# Substitutions in a minibinder against an Acidobacteriota cytochrome c domain-containing protein

The target is a cytochrome c domain-containing protein from Acidobacteriota, possibly a single domain of it. Its site is a helical surface that mixes aromatic, amide and acidic side chains.

Target sequence: MQFARVLILILVFLESAGAQTAQRGGTSAPAPQRGGAPAPARGGAASSGRVYANLGQLMKGILYPNSNVIFAAQNQNPAEVKPAQDPATATDPLASTYGKWEAVENSALALSEAASLLLVPGRRCANGRPVPLQNPDWPKFVQGLREAGMTVYKAAQSKDQDKIIDAADVLTTACANCHDKYREKTNLADRCQ

Starting binder, 63 residues: QKYTLKDLVELGIMTAENAERYSRRFKRKSSSSSSSSSSIKFYFPYDGRFYAYDFSTGKIREI

Predicted starting complex, target first:
Amino acid sequence: MQFARVLILILVFLESAGAQTAQRGGTSAPAPQRGGAPAPARGGAASSGRVYANLGQLMKGILYPNSNVIFAAQNQNPAEVKPAQDPATATDPLASTYGKWEAVENSALALSEAASLLLVPGRRCANGRPVPLQNPDWPKFVQGLREAGMTVYKAAQSKDQDKIIDAADVLTTACANCHDKYREKTNLADRCQ
Amino acid sequence: QKYTLKDLVELGIMTAENAERYSRRFKRKSSSSSSSSSSIKFYFPYDGRFYAYDFSTGKIREI
């Protein structure tokens, strides 16, 4: 009986766009019957299993821009970067609202956090091949990236540009270890990028 | 192909101030004779890719 009423209300709502104001008068929004026990806040398990981007899109959309902030910090001291005229719309993270050394810190953390995206099952290379998660060195290289991101983060916390220069070596070594194995193959069909 | 720091400045990859800073850093490392498990490198973007300039060789490679 109650299930039938819920189904009828849904159908009426869907069929009657012009009836959105025809609410049954006199119903305050009920205190919900607490829809039972609250669903665990772990809905993230379903989210963590879904893939939206190929590997190349992750590289271009997340890893490249965040690495570029770190490399820019070699070239100019983040503490000395002038904010953009409008920091809220700036395209240079170092000159943005969350700029200077905070931008370097956040970019480093973004690399470490994004490393986990490289381990999500079902991700494909740009050429459509599966990311080779079963290869034992793949998760090893991903862990190296995660650790390199944390190394850069600690260097950024020091606010010492020379330490960022040293940490950039650590980061690019982690990048190259994976790229040399999986991106730089002679046979194009074997490349995962 | 080998590149000098002057080449990098002329290409707009590096500022002249930063080229001098890296030159001093390279000289410090060379003087210590701590040969080169960690050669000094400069990392930069170009045309949507990252490159490393190696001070000891003058060469650029893609990362």

Initially, binder Tyr43 and Phe50 lie against target Phe71, while the binder's second helix meets target Asn75, Ile165 and Asp166. All structures and changes in binding are computed, not measured. Each design modifies the incumbent, the best binder so far, and every substitution is in the binder.

## Design 1: Asn18Gln/Tyr43Lys

Carrying Asn18Gln/Tyr43Lys, the binder is predicted to bind much like the starting design, which remains the incumbent. In a shifted pose, Lys43 trades the tyrosine's contacts around target Phe71, Asp169 and Thr172 for hydrogen bonds to target Tyr64 and Asn68. Binder Gln18 bonds to the backbone of target Asn75 instead of its side chain. Gains and losses may cancel.

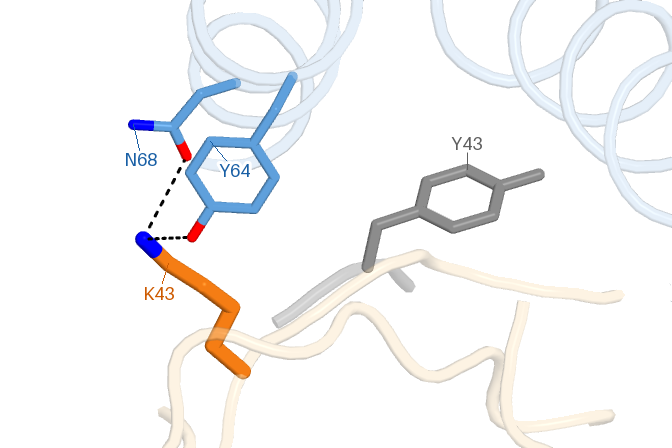
Tyr43Lys near target Tyr64 and Asn68, with the old side chain (gray) overlaid on the new pose, the new side chain orange and target residues blue. The close-ups each come from a single predicted structure, whose polar contacts are dashed; some don't hold up in repeat predictions, and the text doesn't count them.

## Design 2: Tyr43Arg/Phe50Val

Introducing Tyr43Arg/Phe50Val improves predicted binding, and both are kept. The pose shifts, and binder Arg43 hydrogen-bonds to target Ser67, Asn68 and the Tyr64 backbone, plausibly helped by the several donors of its guanidinium group. Of the phenylalanine's packing partners, binder Val50 retains only target Phe71. This design cannot separate the two effects.

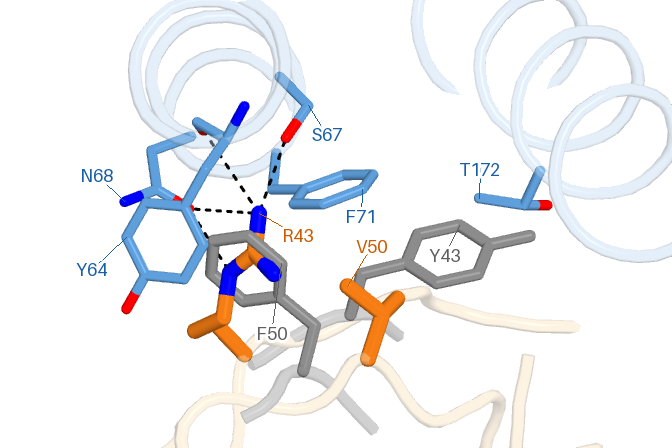
Tyr43Arg/Phe50Val with target Tyr64, Ser67, Asn68, Phe71 and Thr172, the old binder overlaid on the new pose.

## Design 3: Ile40Tyr

Ile40Tyr weakens the modelled interaction and is dropped. Binder Ile40, on the first strand, rests against target Gln74 and Ile165, whereas tyrosine finds no lasting contact and the pose moves. The ring is probably too bulky for this space.

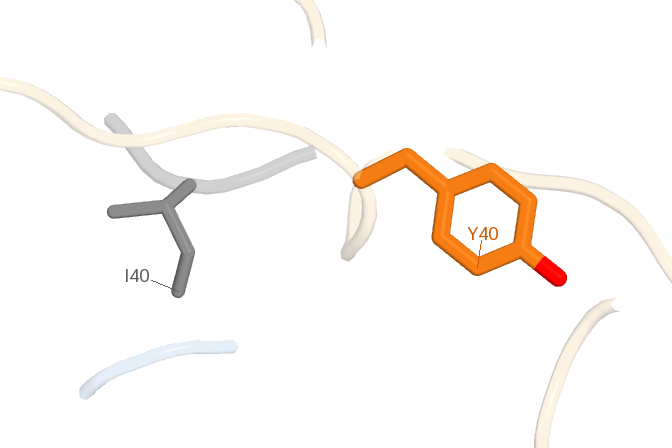
Ile40Tyr, with the old binder overlaid on the new pose.

## Design 4: Ile40Ala/Val50Ala

With Ile40Ala/Val50Ala, the binder is predicted to bind far worse than the incumbent, which stands. The variant cannot be placed reliably, so its contacts are unknown. Shortening both side chains may remove too much packing, against target Gln74 and Ile165 at position 40 and target Phe71 at position 50.

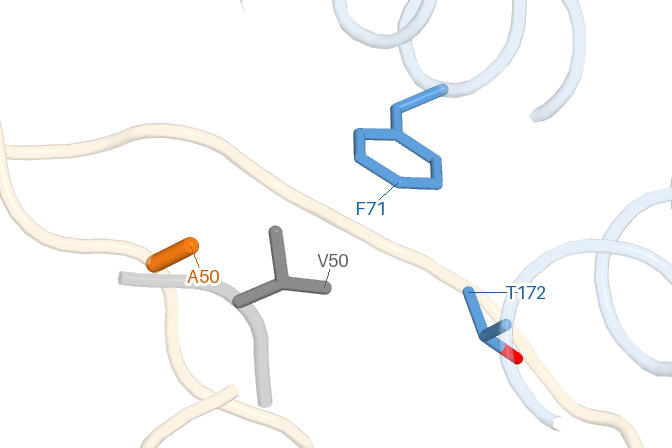
Val50Ala with target Phe71 and Thr172, the variant overlaid on the earlier pose.

## Design 5: Phe44Asn/Glu62Arg

Introducing Phe44Asn/Glu62Arg yields better computed binding and a new incumbent. Binder Asn44 touches target Phe13, where phenylalanine had no steady partner. Binder Arg62 lies against target Ala17, giving up a salt bridge to target Arg183 but ending a like-charge approach to target Glu184. The pose also shifts, bringing binder Tyr3, Glu10 and Leu11 onto the target's N-terminal helix, and this broader interface may explain the gain.

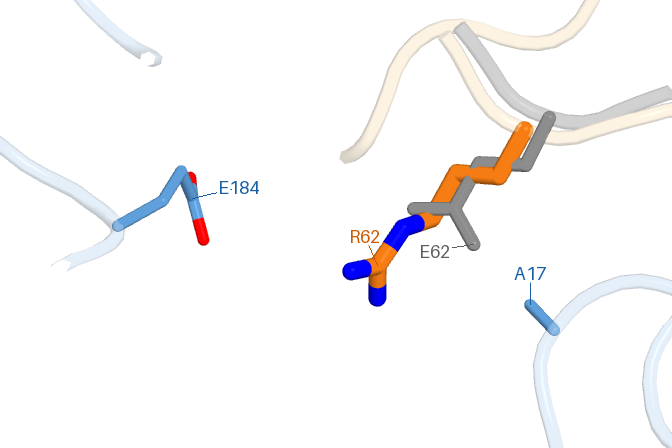
Glu62Arg with target Ala17 and Glu184, the old binder overlaid on the new pose.

## Design 6: Val50Phe

Val50Phe strengthens the predicted interaction and is retained. Valine reaches only target Phe71, while the restored ring, in an adjusted pose, also covers target Tyr64, Ser67 and Asn68. A broad aromatic face appears to suit this patch, suggesting that Design 2 gains despite its valine.

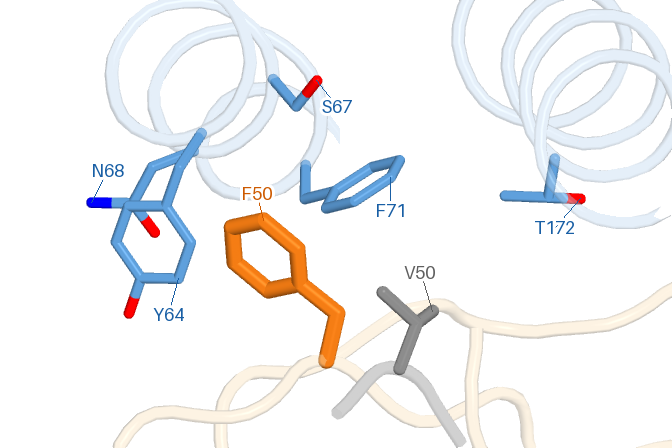
Val50Phe with target Tyr64, Ser67, Asn68, Phe71 and Thr172.

## Design 7: Asn18Gln/Arg43Lys

Carrying Asn18Gln/Arg43Lys, the binder is expected to bind worse than the incumbent, and neither is kept. Binder Gln18 preserves the bond to the backbone of target Asn75 but loses packing on that residue. At binder position 43, arginine and lysine alike only graze target Tyr64 and Asn68, so the contacts do not reveal that substitution's share.

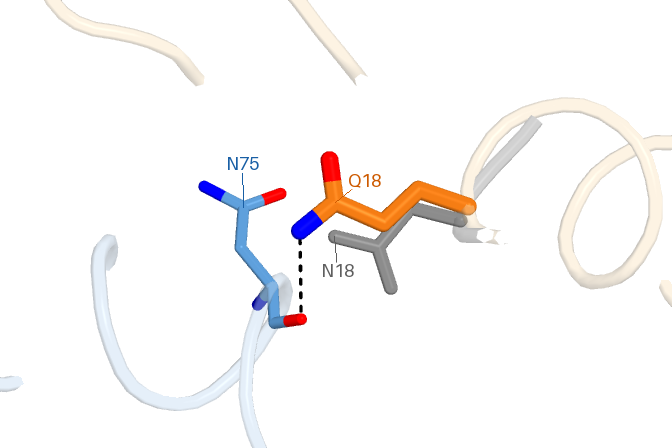
Asn18Gln beside target Asn75.

## Design 8: Glu10Tyr/Lys41Ile/Arg61Tyr

Introducing Glu10Tyr/Lys41Ile/Arg61Tyr brings a large decline in predicted binding, and all are discarded. Binder Ile41 loses the lysine's salt bridge to target Asp169 and its side-chain hydrogen bonds, placing a branched group beside target Phe71 and Gln74. Binder Tyr10 engages target Arg5, while binder Tyr61 only brushes target Gln20. No single cause is isolated.

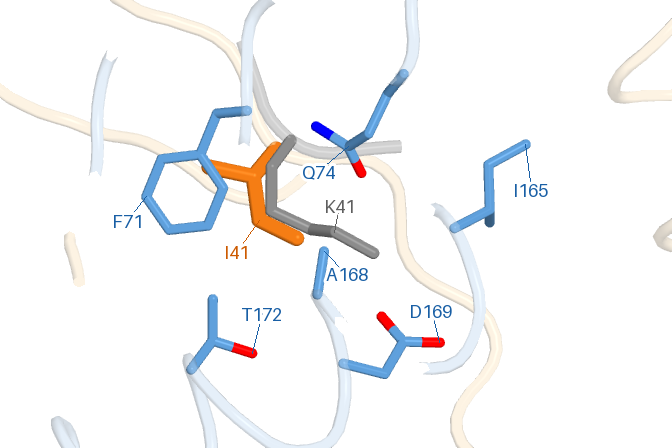
Lys41Ile with target Phe71, Gln74, Ile165, Ala168, Asp169 and Thr172.

## Design 9: Ser38Met/Lys41Ala/Gly48Met

Ser38Met/Lys41Ala/Gly48Met strengthens the modelled interaction, and all three pass into the incumbent. Binder Ala41 keeps the packing on target Phe71 and the backbone hydrogen bond to target Gln74, so the lysine's salt bridge appears dispensable. Binder Met38 makes only marginal contact, and Met48 retains glycine's backbone bond to target Tyr64. Binder Ile40 and Arg43 regain contact with target Gln74 and Asn68, respectively, perhaps because the strand seats better.

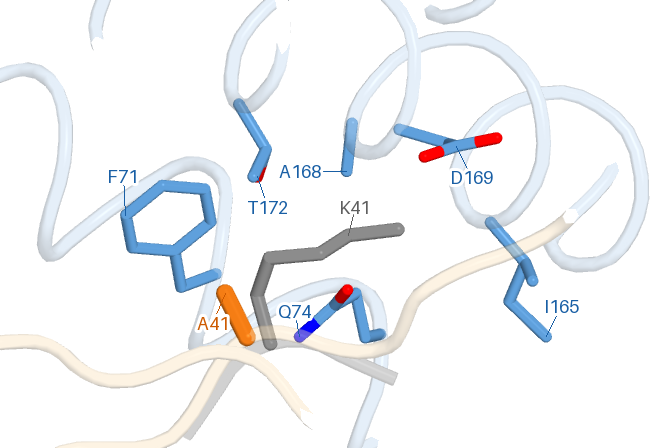
Lys41Ala with target Phe71, Gln74, Ile165, Ala168, Asp169 and Thr172.

## Design 10: Asn18Gln/Tyr22His

With Asn18Gln/Tyr22His, predicted binding resembles that of the incumbent, which stays. Binder Gln18 reproduces the asparagine's contacts with target Asn75. Binder His22 also bonds to that residue but lacks the tyrosine's contacts with target Gln74 and Ile165. Preserving the bonds to target Asn75 may be enough here.

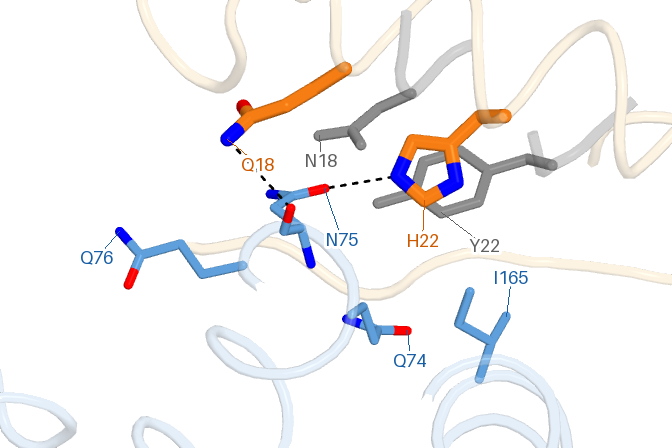
Asn18Gln/Tyr22His with target Gln74, Asn75, Gln76 and Ile165.

## Design 11: Arg21Asn/Asn44Trp

Introducing Arg21Asn/Asn44Trp lowers computed binding, and the pair is dropped. Binder Asn21, presumably too short, loses the arginine's hydrogen bond to target Gln161 and its packing on target Ile165. Binder Trp44 fails to hold target Phe13, as does phenylalanine at this position in the earlier pose. Either loss could contribute.

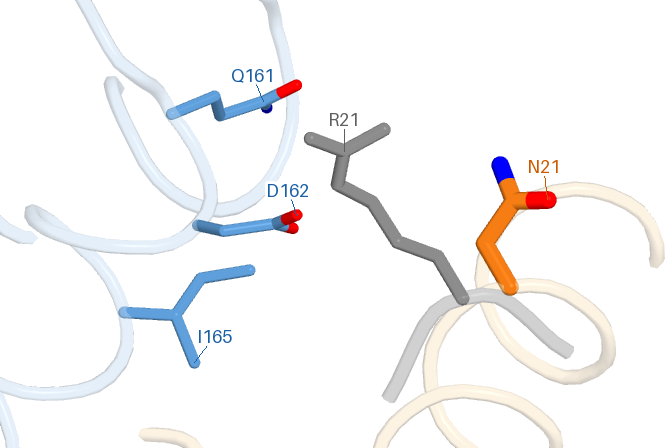
Arg21Asn with target Gln161, Asp162 and Ile165.

## Design 12: Arg28Met/Lys29Leu

Arg28Met/Lys29Leu leaves the predicted interaction essentially unchanged and is not adopted. Binder position 28 has no stable target contact with either residue. Binder Leu29 forfeits the lysine's salt bridge to target Asp166, which seems to contribute little, perhaps because water competes for these charges.

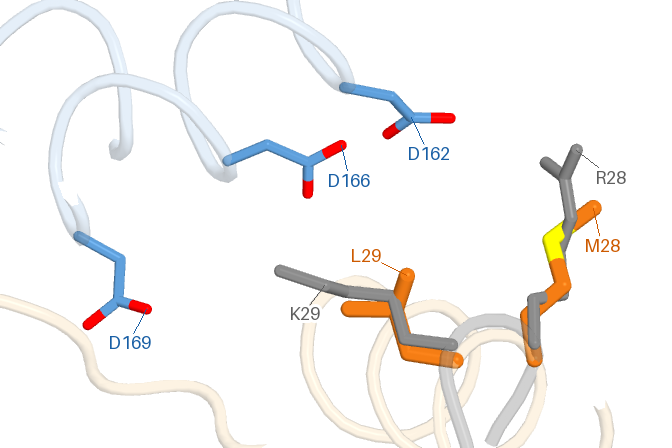
Arg28Met/Lys29Leu with target Asp162, Asp166 and Asp169.

## Design 13: Tyr22Lys/Ala41Leu

Carrying Tyr22Lys/Ala41Leu, the binder is predicted to bind far worse, so the incumbent remains. No dependable pose emerges. Lysine may fail to replace the tyrosine's contacts with target Gln74, Asn75 and Ile165, and leucine may crowd the place where alanine meets target Phe71.

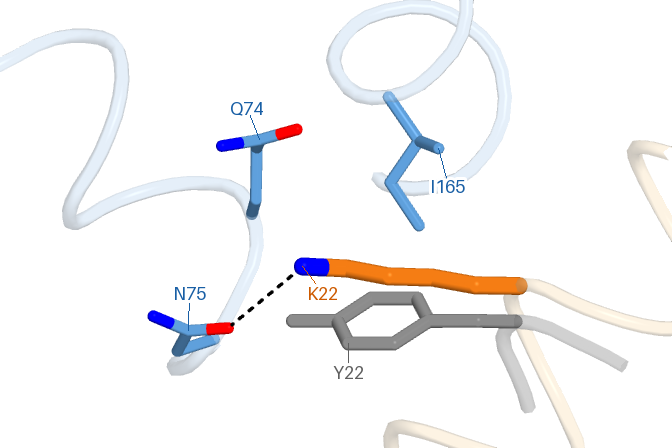
Tyr22Lys with target Gln74, Asn75 and Ile165.

## Design 14: Glu10Asn/Ala41Gly

Introducing Glu10Asn/Ala41Gly produces a decline in modelled binding, and neither is carried forward. Both positions keep their backbone hydrogen bonds, to target Arg5 and Gln74 respectively. Glycine, however, lacks the methyl group that touches target Phe71 and may also loosen the strand, making it the likelier cause.

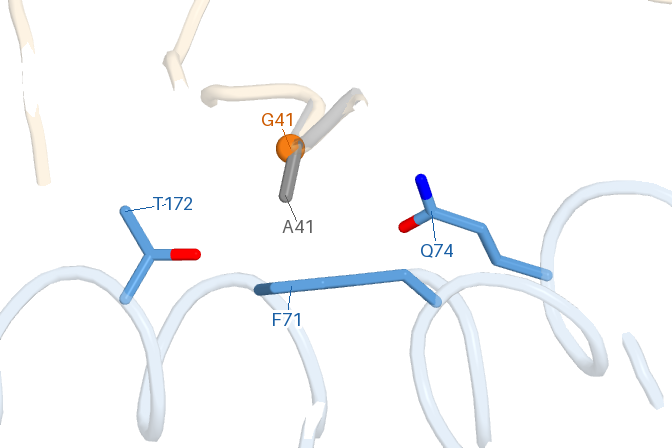
Ala41Gly with target Phe71, Gln74 and Thr172.

## Design 15: Glu10Pro/Phe50Tyr

Glu10Pro/Phe50Tyr greatly weakens the predicted interaction and is rejected. Binder Tyr50 still meets target Asn68 and Phe71 but no longer Tyr64 or Ser67, and binder Arg43 loses its bond to target Asn68. The added hydroxyl may fit poorly. Binder Pro10 keeps the backbone bond to target Arg5, although proline could strain the binder's first helix.

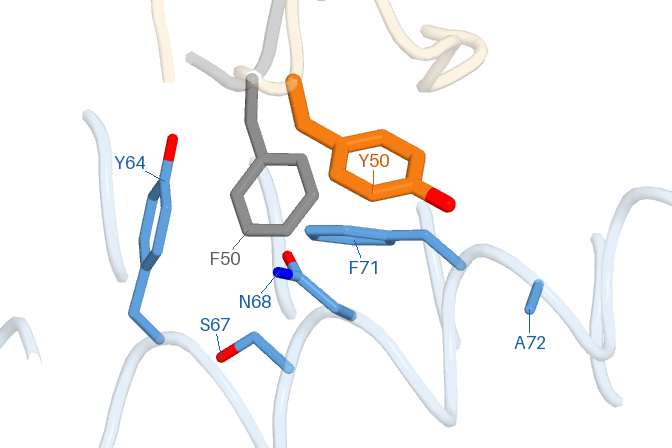
Phe50Tyr with target Tyr64, Ser67, Asn68, Phe71 and Ala72.

## Final design: Ser38Met/Lys41Ala/Tyr43Arg/Phe44Asn/Gly48Met/Glu62Arg

Design 9 is the best overall. It is predicted to bind far better than the starting binder, with a confidently modelled interface.

Final sequence: QKYTLKDLVELGIMTAENAERYSRRFKRKSSSSSSSSMSIAFRNPYDMRFYAYDFSTGKIRRI

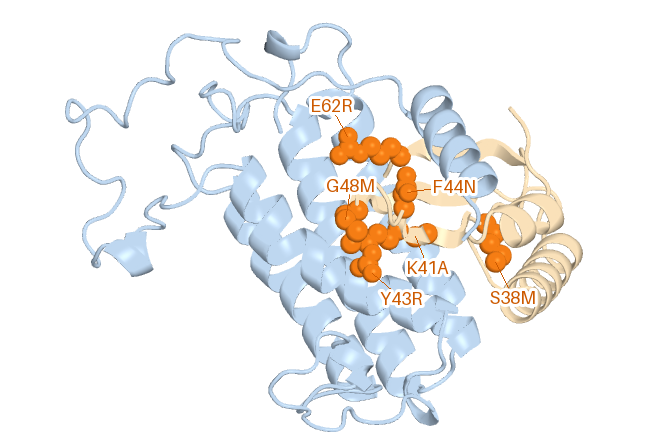
The final complex, with the target pale blue, the binder pale orange and side chains that differ from the start as orange spheres.

## What the predictions favor

The predictions favor close packing of the binder's strands around target Phe71 and Gln74. The clearest evidence, from single substitutions, supports phenylalanine over valine at binder position 50 and isoleucine over tyrosine at 40. Combined substitutions suggest a small methyl side chain at binder position 41 and arginine at 43, donating a hydrogen bond to target Asn68. Binder Asn44 and Arg62 are favored together, in a pose that reaches the target's N-terminal helix.

On the binder's second helix, the favored pattern is hydrogen-bonding side chains at 18 and 22 facing target Asn75, with a long arginine at 21 reaching target Gln161. The charges at binder positions 28 and 29 appear optional.

The predictions disfavor trimming binder positions 40 and 50 together to alanine. Isoleucine, leucine or glycine at 41, lysine at 22, tryptophan at 44, tyrosine at 50 and proline at 10 also warrant caution, although each is tested only alongside other substitutions.